Side-chain swaps in a nanobody against an MmcQ/YjbR family protein

The target is an MmcQ/YjbR family DNA-binding protein from Eubacteriales: MSYKDDIHKFIKENYNIEADYPWEKTPDYSVFRHNHNKKWFALVMNIEKKRLNIDVEENIDIINLKCPPELIGSLRSKKGILPAYHMNKEHWITVLLDGTYPLENIYDLIEISYDLTK

The starting binder is a nanobody, numbered sequentially along its chain: ELQLVESGGGLVQAGGSLTVSCAASGFTINFFIMGWSRQAPGKERELVAYITFDGDTNYEDTVKGRFTISRDNAKNTLYLQMNSLKPEDTAMYYCARKFGVLGVTWYWGQGTQVTVSG

Computed backbone of the complex, before any changes:
């Protein structure tokens, strides 16, 4: 189970933003950016769980989101929220899209990232 | 910016009916858990009803069978239909959106007064 399609629908319906697919070697990886300043506010990727220090031969969908530094420590204590994968860990978090963290709260986090990057 | 604007409150006789409305802007209500709370003089604010993004509803025991929460996604508007009103239903009624990134909190509107006489 993955929230990937729910994320795409939410961002389209709330912000009228389509995903960009900037990487030829990983064509399903998506970036969501503001139309006016091109800043990234969400990245959706499929990665090996081993890259998240989970010792299982499985892939997982994740989303990277920008976050206020004062919230990051508390957020990382929640199941399904990890230190940012391949992004600045002081300003970004990684959220699992497998149902571990509730979808409606992922939408809350997307709004925070969107507002921070306006 | 996020806004919740309630309307439709007023004075009504006991046994009467009233509908309160909440116009939401800055977000799309169908992605979130939305609710109504109320606060009577000298009492704590209490959650009266909520509706999930899936359309499931929940009601506080004292209003079950009398109150109906609904939404119109095309108008981005939440409703509370209140029937068989009692003097103890007198309160300020607040539209609410669940915000749950670090626990459960609610964003509230300004409220609309419902006064039940007799």
């Amino acid at each position: 189970m993955s929230y990937k399609d729910d994320i795409h629908k939410f961002i389209k319906e709330n912000y009228n933003i389509e995903a960009d697919y900037p990487w030829e070697k990983t064509p399903d990886y998506s970036v969501f950016r503001h139309n006016h300043n091109k800043k990234w506010f969400a990245l959706v990727m499929n990665i090996e769980k081993k890259r998240l220090n989970i010792d299982v031969e499985e892939n997982i969908d994740i989303i990277n989101l920008k976050c206020p530094p004062e919230l990051i420590g508390s957020l990382r204590s929640k199941k399904g929220i990890l230190p940012a994968y391949h992004m600045n860990k002081e300003h970004w978090i990684t959220v699992l899209l497998d149902g571990t963290y509730p979808l409606e709260n992922i939408y809350d986090l997307i709004e925070i990232s969107y507002d921070l990057t306006k | 910016e996020l806004q919740l604007v309630e309307s439709g409150g007023g004075l009504v006789q006991a046994g009467g009916s009233l509908t309160v409305s909440c116009a939401a802007s800055g977000f799309t209500i169908n992605f979130f858990i939305m609710g109504w709370s109320r606060q009577a003089p000298g009492k704590e604010r209490e959650l009266v009803a909520y509706i999930t993004f899936d359309g499931d509803t929940n009601y506080e025991d004292t209003v079950k069978g009398r109150f109906t929460i609904s939404r119109d996604n095309a108008k981005n508007t939440l409703y509370l239909q209140m029937n068989s009103l009692k003097p103890e239903d007198t309160a300020m009624y607040y539209c609410a959106r669940k915000f749950g990134v670090l626990g459960v909190t609610w964003y509230w509107g300004q409220g609309t007064q419902v006064t039940v006489s007799g």

Nothing here is measured experimentally; all structures and binding effects are computational predictions.

Mutant 1. Q: With the starting design as the parent, what does Phe31→Leu in the binder's CDR1 do? A: Predicted affinity falls. Phe31 lies against the target's helical residues Lys9, Phe10, Glu13 and Tyr107, whereas the leucine mutant cannot be placed reliably. Leucine is also hydrophobic, but it may lack the broad, flat surface that suits these aromatic neighbours. The parent keeps Phe31.

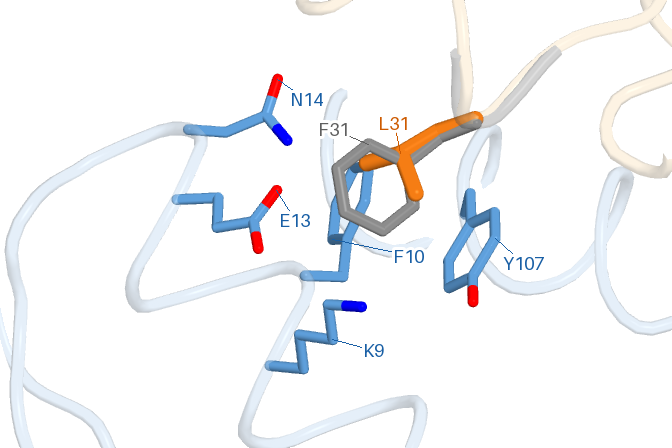
Phe31→Leu overlaid on the parent's pose, with the old side chain gray, the new one orange and target Lys9, Phe10, Glu13, Asn14 and Tyr107 blue. Here and below, any dashes link polar atoms that lie close in one sampled model; only those that persist from model to model count as bonds in the text.

Mutant 2. Q: How does Phe32→Arg, at the next CDR1 position, fare? A: The mutant is a poorer predicted binder. The parent's ring rests on target Phe10 and Tyr107, and no trustworthy pose emerges with arginine. A charged, flexible side chain is probably a poor match for that aromatic patch, and Phe32 stays.

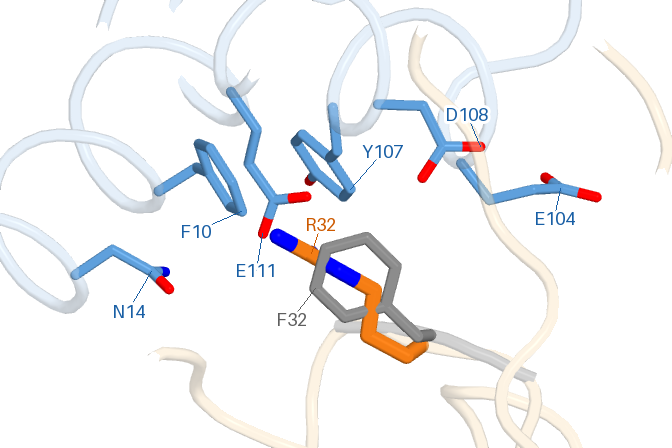
Phe32→Arg overlaid on the parent's pose, with target residues including Phe10, Glu104 and Tyr107.

Mutant 3. Q: What follows from Thr28→Arg in CDR1? A: The predicted effect is positive. Thr28 hydrogen-bonds to target Asn14 through both backbone and side-chain contacts. Arginine keeps the backbone bond and trades the side-chain bond for packing against Asn14, while binder Val101 gains contact with target Leu75. The longer side chain may help by covering more of this polar stretch of helix. This mutant becomes the parent.

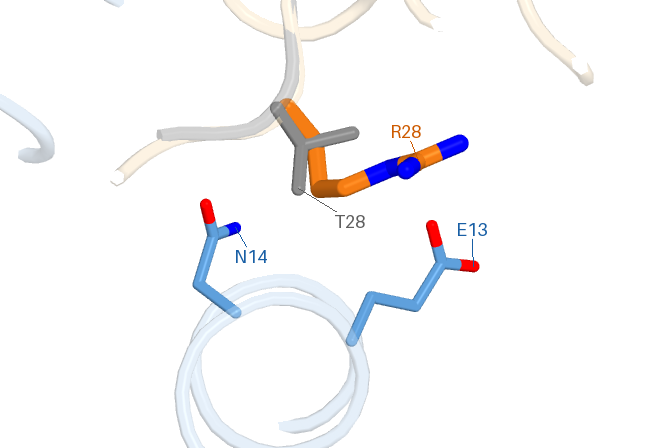
Thr28→Arg beside target Glu13 and Asn14.

Mutant 4. Q: What is the effect of Gly100→Tyr in CDR3? A: It brings a large predicted loss. Gly100 makes backbone hydrogen bonds to target Asn105 and Asp108, and with tyrosine the binder's placement becomes uncertain. Glycine probably lets the loop approach the target helix closely, leaving little room for a bulky ring. The swap is dropped.

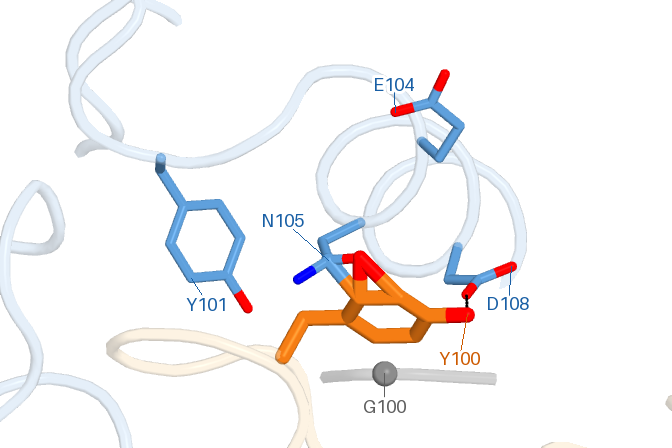
Gly100→Tyr with target Tyr101, Glu104, Asn105 and Asp108.

Mutant 5. Q: How does Ile33→Thr in CDR1 compare with the parent? A: It comes out far ahead in the prediction. Isoleucine only grazes target Glu104, whereas threonine engages it through backbone and side-chain hydrogen bonds. Both residues branch close to the backbone, but threonine offers a hydroxyl to the carboxylate, which likely explains the gain. The new parent carries Arg28 and Thr33.

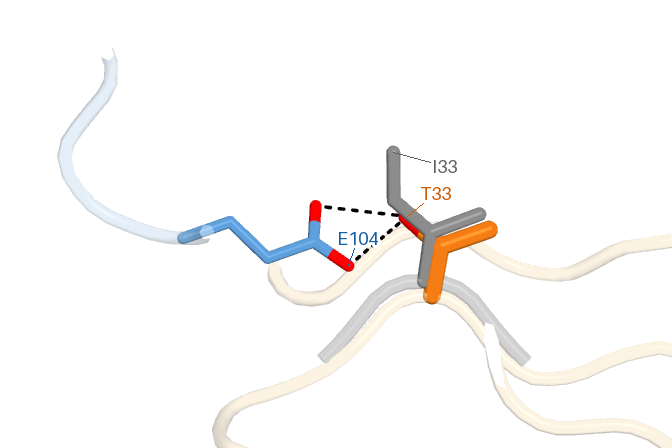
Ile33→Thr next to target Glu104.

Mutant 6. Q: What happens with Phe99→Arg in CDR3? A: Predicted affinity falls sharply. In this parent, Phe99 sits against target Asp108 and Ile112. Arginine hardly reaches Asp108 and loses Ile112, and binder Leu102 gives up its backbone hydrogen bond to target Lys78. No salt bridge forms at position 99 despite the nearby acid, so the lost packing seems to go uncompensated. Phe99 is retained.

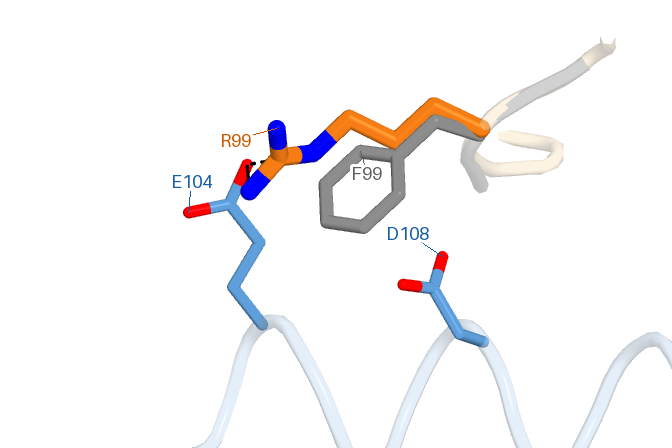
Phe99→Arg near target Glu104 and Asp108, with the parent overlaid on the mutant's pose.

Mutant 7. Q: What does Phe31→Lys in CDR1 do? A: The mutant is a much poorer predicted binder. Phe31 contacts target Lys9, Phe10, Glu13 and Tyr107, but the lysine version has no dependable pose to inspect. Although lysine could in principle pair with Glu13, it removes the ring and may bring like charges together at target Lys9. The parent is unchanged.

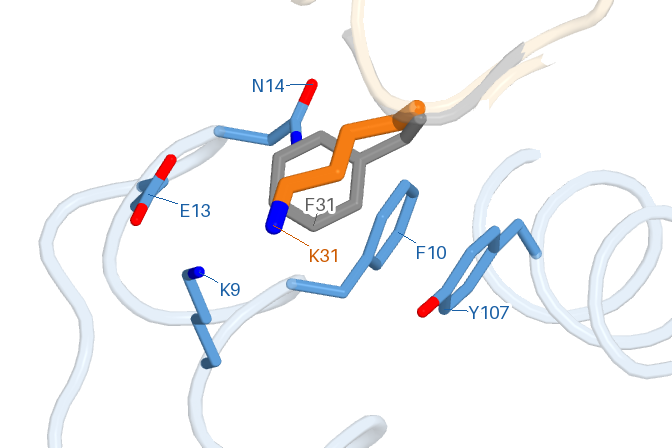
Phe31→Lys overlaid on the parent's pose, among target Lys9, Phe10, Glu13, Asn14 and Tyr107.

Mutant 8. Q: How does Thr33→Arg in CDR1 turn out? A: The predicted effect is strongly negative. Thr33 is hydrogen-bonded to target Glu104, while the arginine mutant cannot be positioned with confidence. An opposite charge is evidently not enough here, perhaps because arginine is too long for a space that a short hydroxyl side chain fits. Thr33 stays.

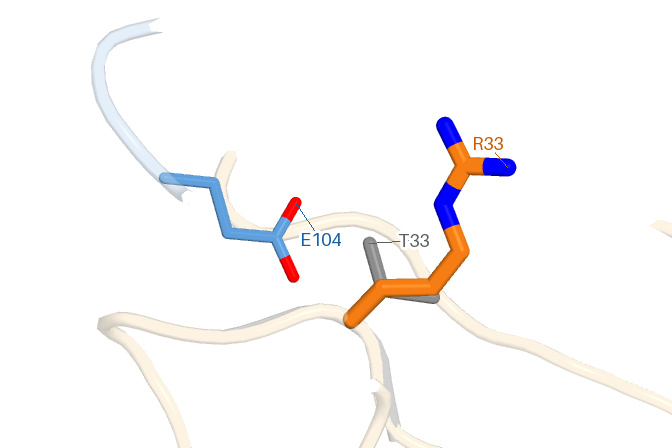
Thr33→Arg overlaid on the parent's pose, beside target Glu104.

Mutant 9. Q: What is the result of Phe53→Lys in CDR2? A: Predicted affinity rises. Phe53 leans on target Glu104, whereas Lys53 lies against target Leu103, and binder Phe99 loses its contact with target Ile112. Taking a nonpolar ring away from an acid may help, and lysine's hydrocarbon stem can suit a leucine. No salt bridge appears, so direct charge pairing cannot be credited. Lys53 joins Arg28 and Thr33 in the parent.

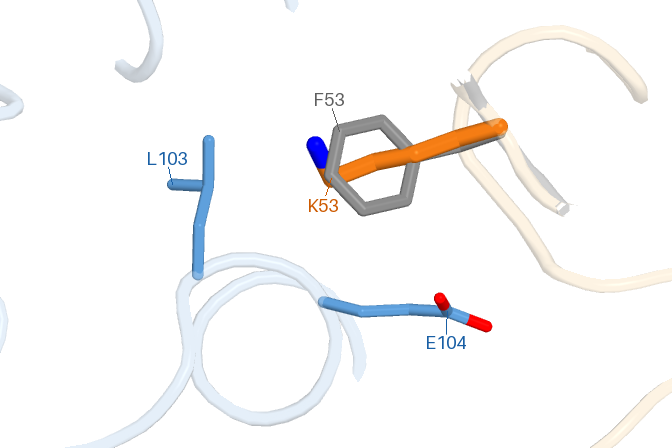
Phe53→Lys with target Leu103 and Glu104.

Mutant 10. Q: What does Phe31→Leu do in a parent that now has Arg28, Thr33 and Lys53? A: It comes out far behind in the prediction. The parent's CDR1 ring still meets target Lys9, Phe10, Glu13 and Tyr107, and leucine again leaves the binding pose unresolved. The swaps made elsewhere apparently do not relieve the need for that ring, so Phe31 remains.

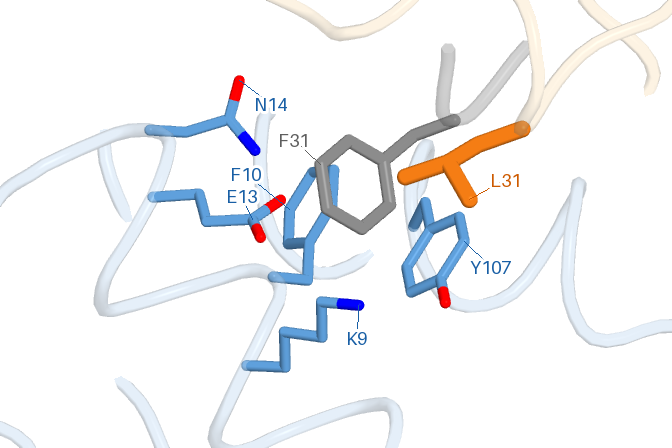
Phe31→Leu among target Lys9, Phe10, Glu13, Asn14 and Tyr107.

Mutant 11. Q: How does Arg28→Lys in CDR1 fare? A: Predicted affinity is about the same. In the current parent, Arg28 touches target Glu13 and Asn14 and has a backbone hydrogen bond to Asn14. Lysine preserves the Asn14 interactions but not the Glu13 contact. This suggests that Asn14 is the more important partner and that either long, basic side chain serves. The parent keeps Arg28.

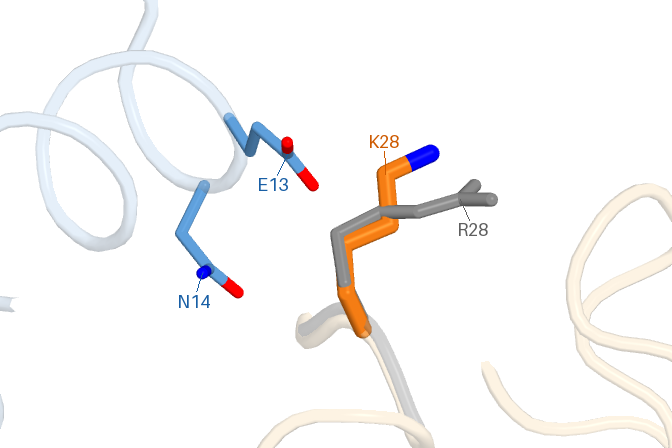
Arg28→Lys beside target Glu13 and Asn14.

Mutant 12. Q: What comes of Phe31→Val in CDR1? A: The result is a large predicted loss. Valine still reaches target Phe10 and Tyr107 but, unlike phenylalanine, misses Lys9 and Glu13. Binder Arg28 also stops packing against target Asn14. A small hydrophobic side chain appears to cover too little of this site, and the swap is not kept.

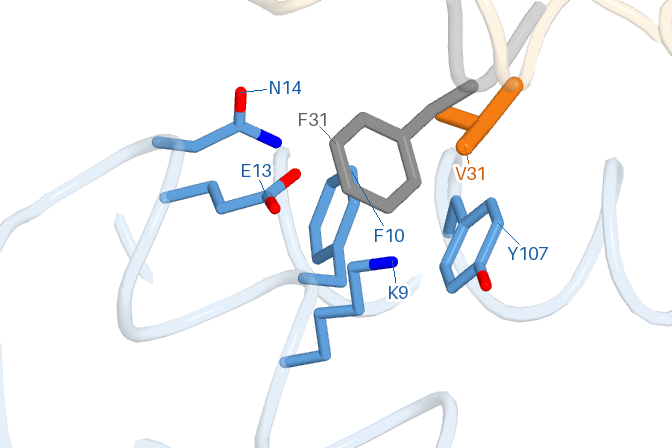
Phe31→Val with target Lys9, Phe10, Glu13, Asn14 and Tyr107.

Mutant 13. Q: What is the effect of Gly100→Lys in CDR3? A: The mutant comes out behind in the prediction. Lysine retains glycine's backbone hydrogen bonds to target Asn105 and Asp108 and adds packing against Asn105, while binder Val101 gains contact with target Ile112. However, backbone hydrogen bonds are lost between Val101 and target Tyr101, and between binder Leu102 and target Lys78. Making room for a side chain may shift the rest of the loop at a net cost. Gly100 stays.

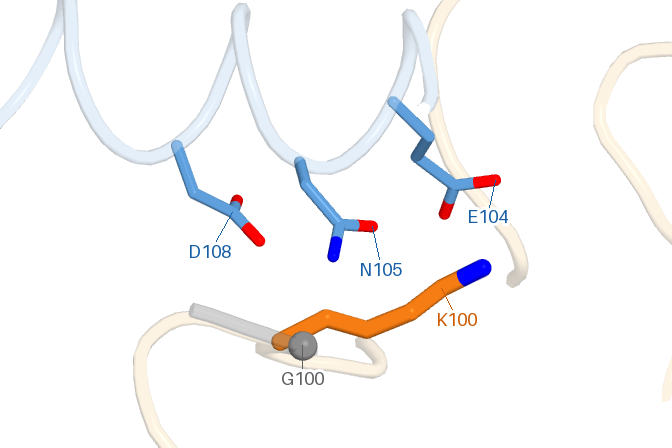
Gly100→Lys near target Glu104, Asn105 and Asp108.

Mutant 14. Q: How does Phe31→Trp in CDR1 compare with the parent? A: It is a poorer predicted binder. Tryptophan keeps the packing against target Lys9, Phe10, Glu13 and Tyr107 and adds a hydrogen bond to Glu13, so the contacts do not explain the result. The larger ring may simply fit less comfortably. The parent retains Phe31.

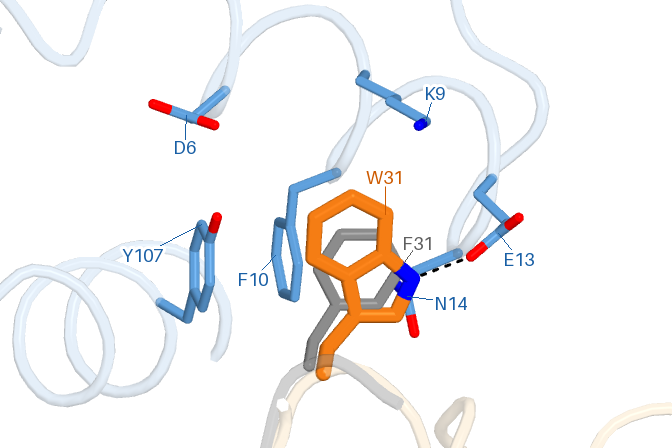
Phe31→Trp among target Asp6, Lys9, Phe10, Glu13, Asn14 and Tyr107.

Mutant 15. Q: What happens with Phe99→Ile in CDR3? A: The mutant is roughly level with the parent in the prediction. Phe99 rests against target Asp108, which isoleucine only brushes. Binder Val101 picks up target Ile112, while binder Leu102 loses its backbone hydrogen bond to target Lys78. These changes may offset one another, or the ring may contribute little in this parent. Phe99 is kept.

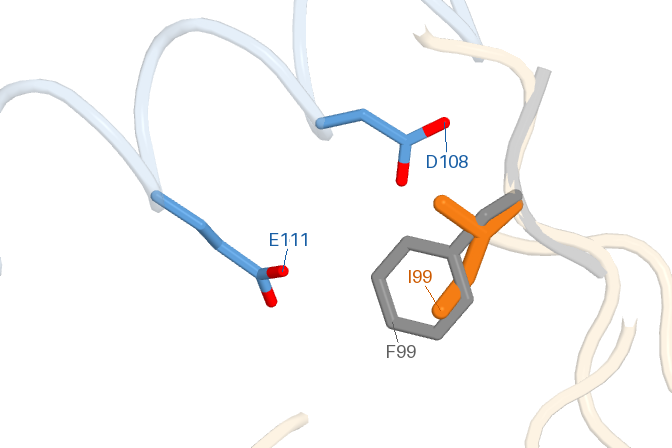
Phe99→Ile beside target Asp108 and Glu111.

Mutant 16. Q: What does Phe99→Arg in CDR3 do now that the parent carries Lys53? A: The predicted effect is about neutral. Arginine lies against target Asp108 as phenylalanine does, although binder Leu102 loses its backbone hydrogen bond to target Lys78. The same swap gives a large predicted loss in mutant 6, where Phe99 also has a contact with target Ile112 to lose and arginine scarcely meets Asp108. Those differences may account for the contrast. The parent stays as it is.

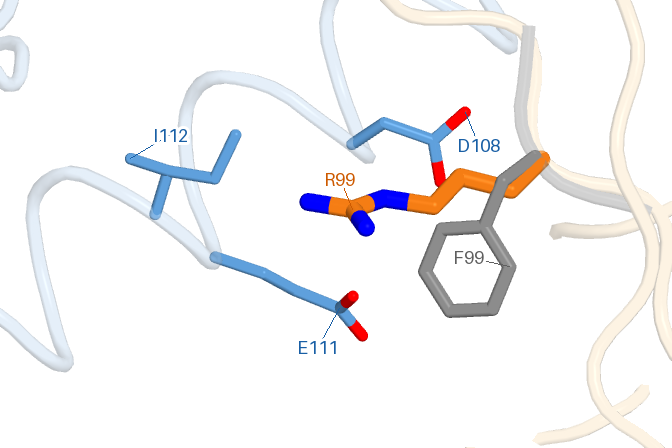
Phe99→Arg with target Asp108, Glu111 and Ile112.

The best design overall combines Thr28→Arg, Ile33→Thr and Phe53→Lys. It is a far better predicted binder than the starting design, and its interface is modelled with confidence.

Its sequence is: ELQLVESGGGLVQAGGSLTVSCAASGFRINFFTMGWSRQAPGKERELVAYITKDGDTNYEDTVKGRFTISRDNAKNTLYLQMNSLKPEDTAMYYCARKFGVLGVTWYWGQGTQVTVSG

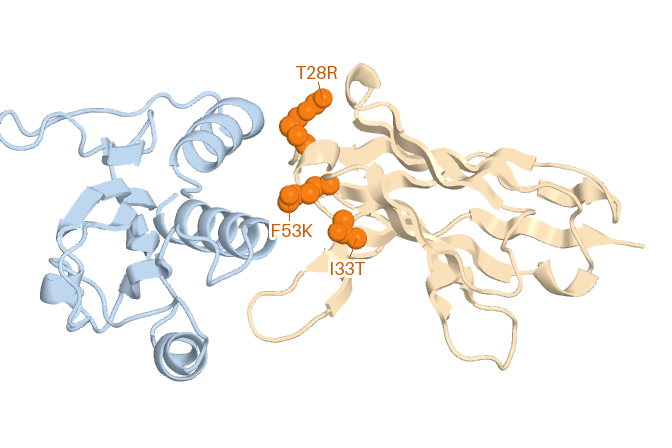
The whole final complex, with the target pale blue, the binder pale orange and the swapped side chains Arg28, Thr33 and Lys53 as orange spheres.

Against this largely helical site, the predictions favor aromatic side chains at binder positions 31 and 32, facing target Phe10 and Tyr107. At 31, phenylalanine is preferred to leucine, valine, lysine and even tryptophan, which suggests that size and shape matter as well as hydrophobicity. Around these rings, the predictions favor a short hydrogen-bonding threonine at 33 for target Glu104, arginine or lysine at 28 for target Asn14, and lysine over phenylalanine at 53 beside target Leu103.

In CDR3, the predictions favor glycine at 100, with its backbone hydrogen bonds to target Asn105 and Asp108. Position 99 accepts isoleucine or arginine once Lys53 is present, but phenylalanine does far better than arginine in the prediction without it. In the modelled interface, binder Arg97 forms salt bridges with target Asp108 and Glu111. Binder Val101 and Leu102 together cover a patch that includes target Leu75 and Leu109, and make backbone hydrogen bonds to the target's loop residues Tyr101 and Lys78. Positions 97, 101 and 102 are never swapped, so their preferences are untested.

The predictions argue against replacing Phe31, adding bulk at 100, or putting arginine at 32 or 33. A nearby acid on the target is not reason enough for a positive charge, which seems to be favored only where the side chain also fits and the aromatic packing and close hydrogen bonds are preserved.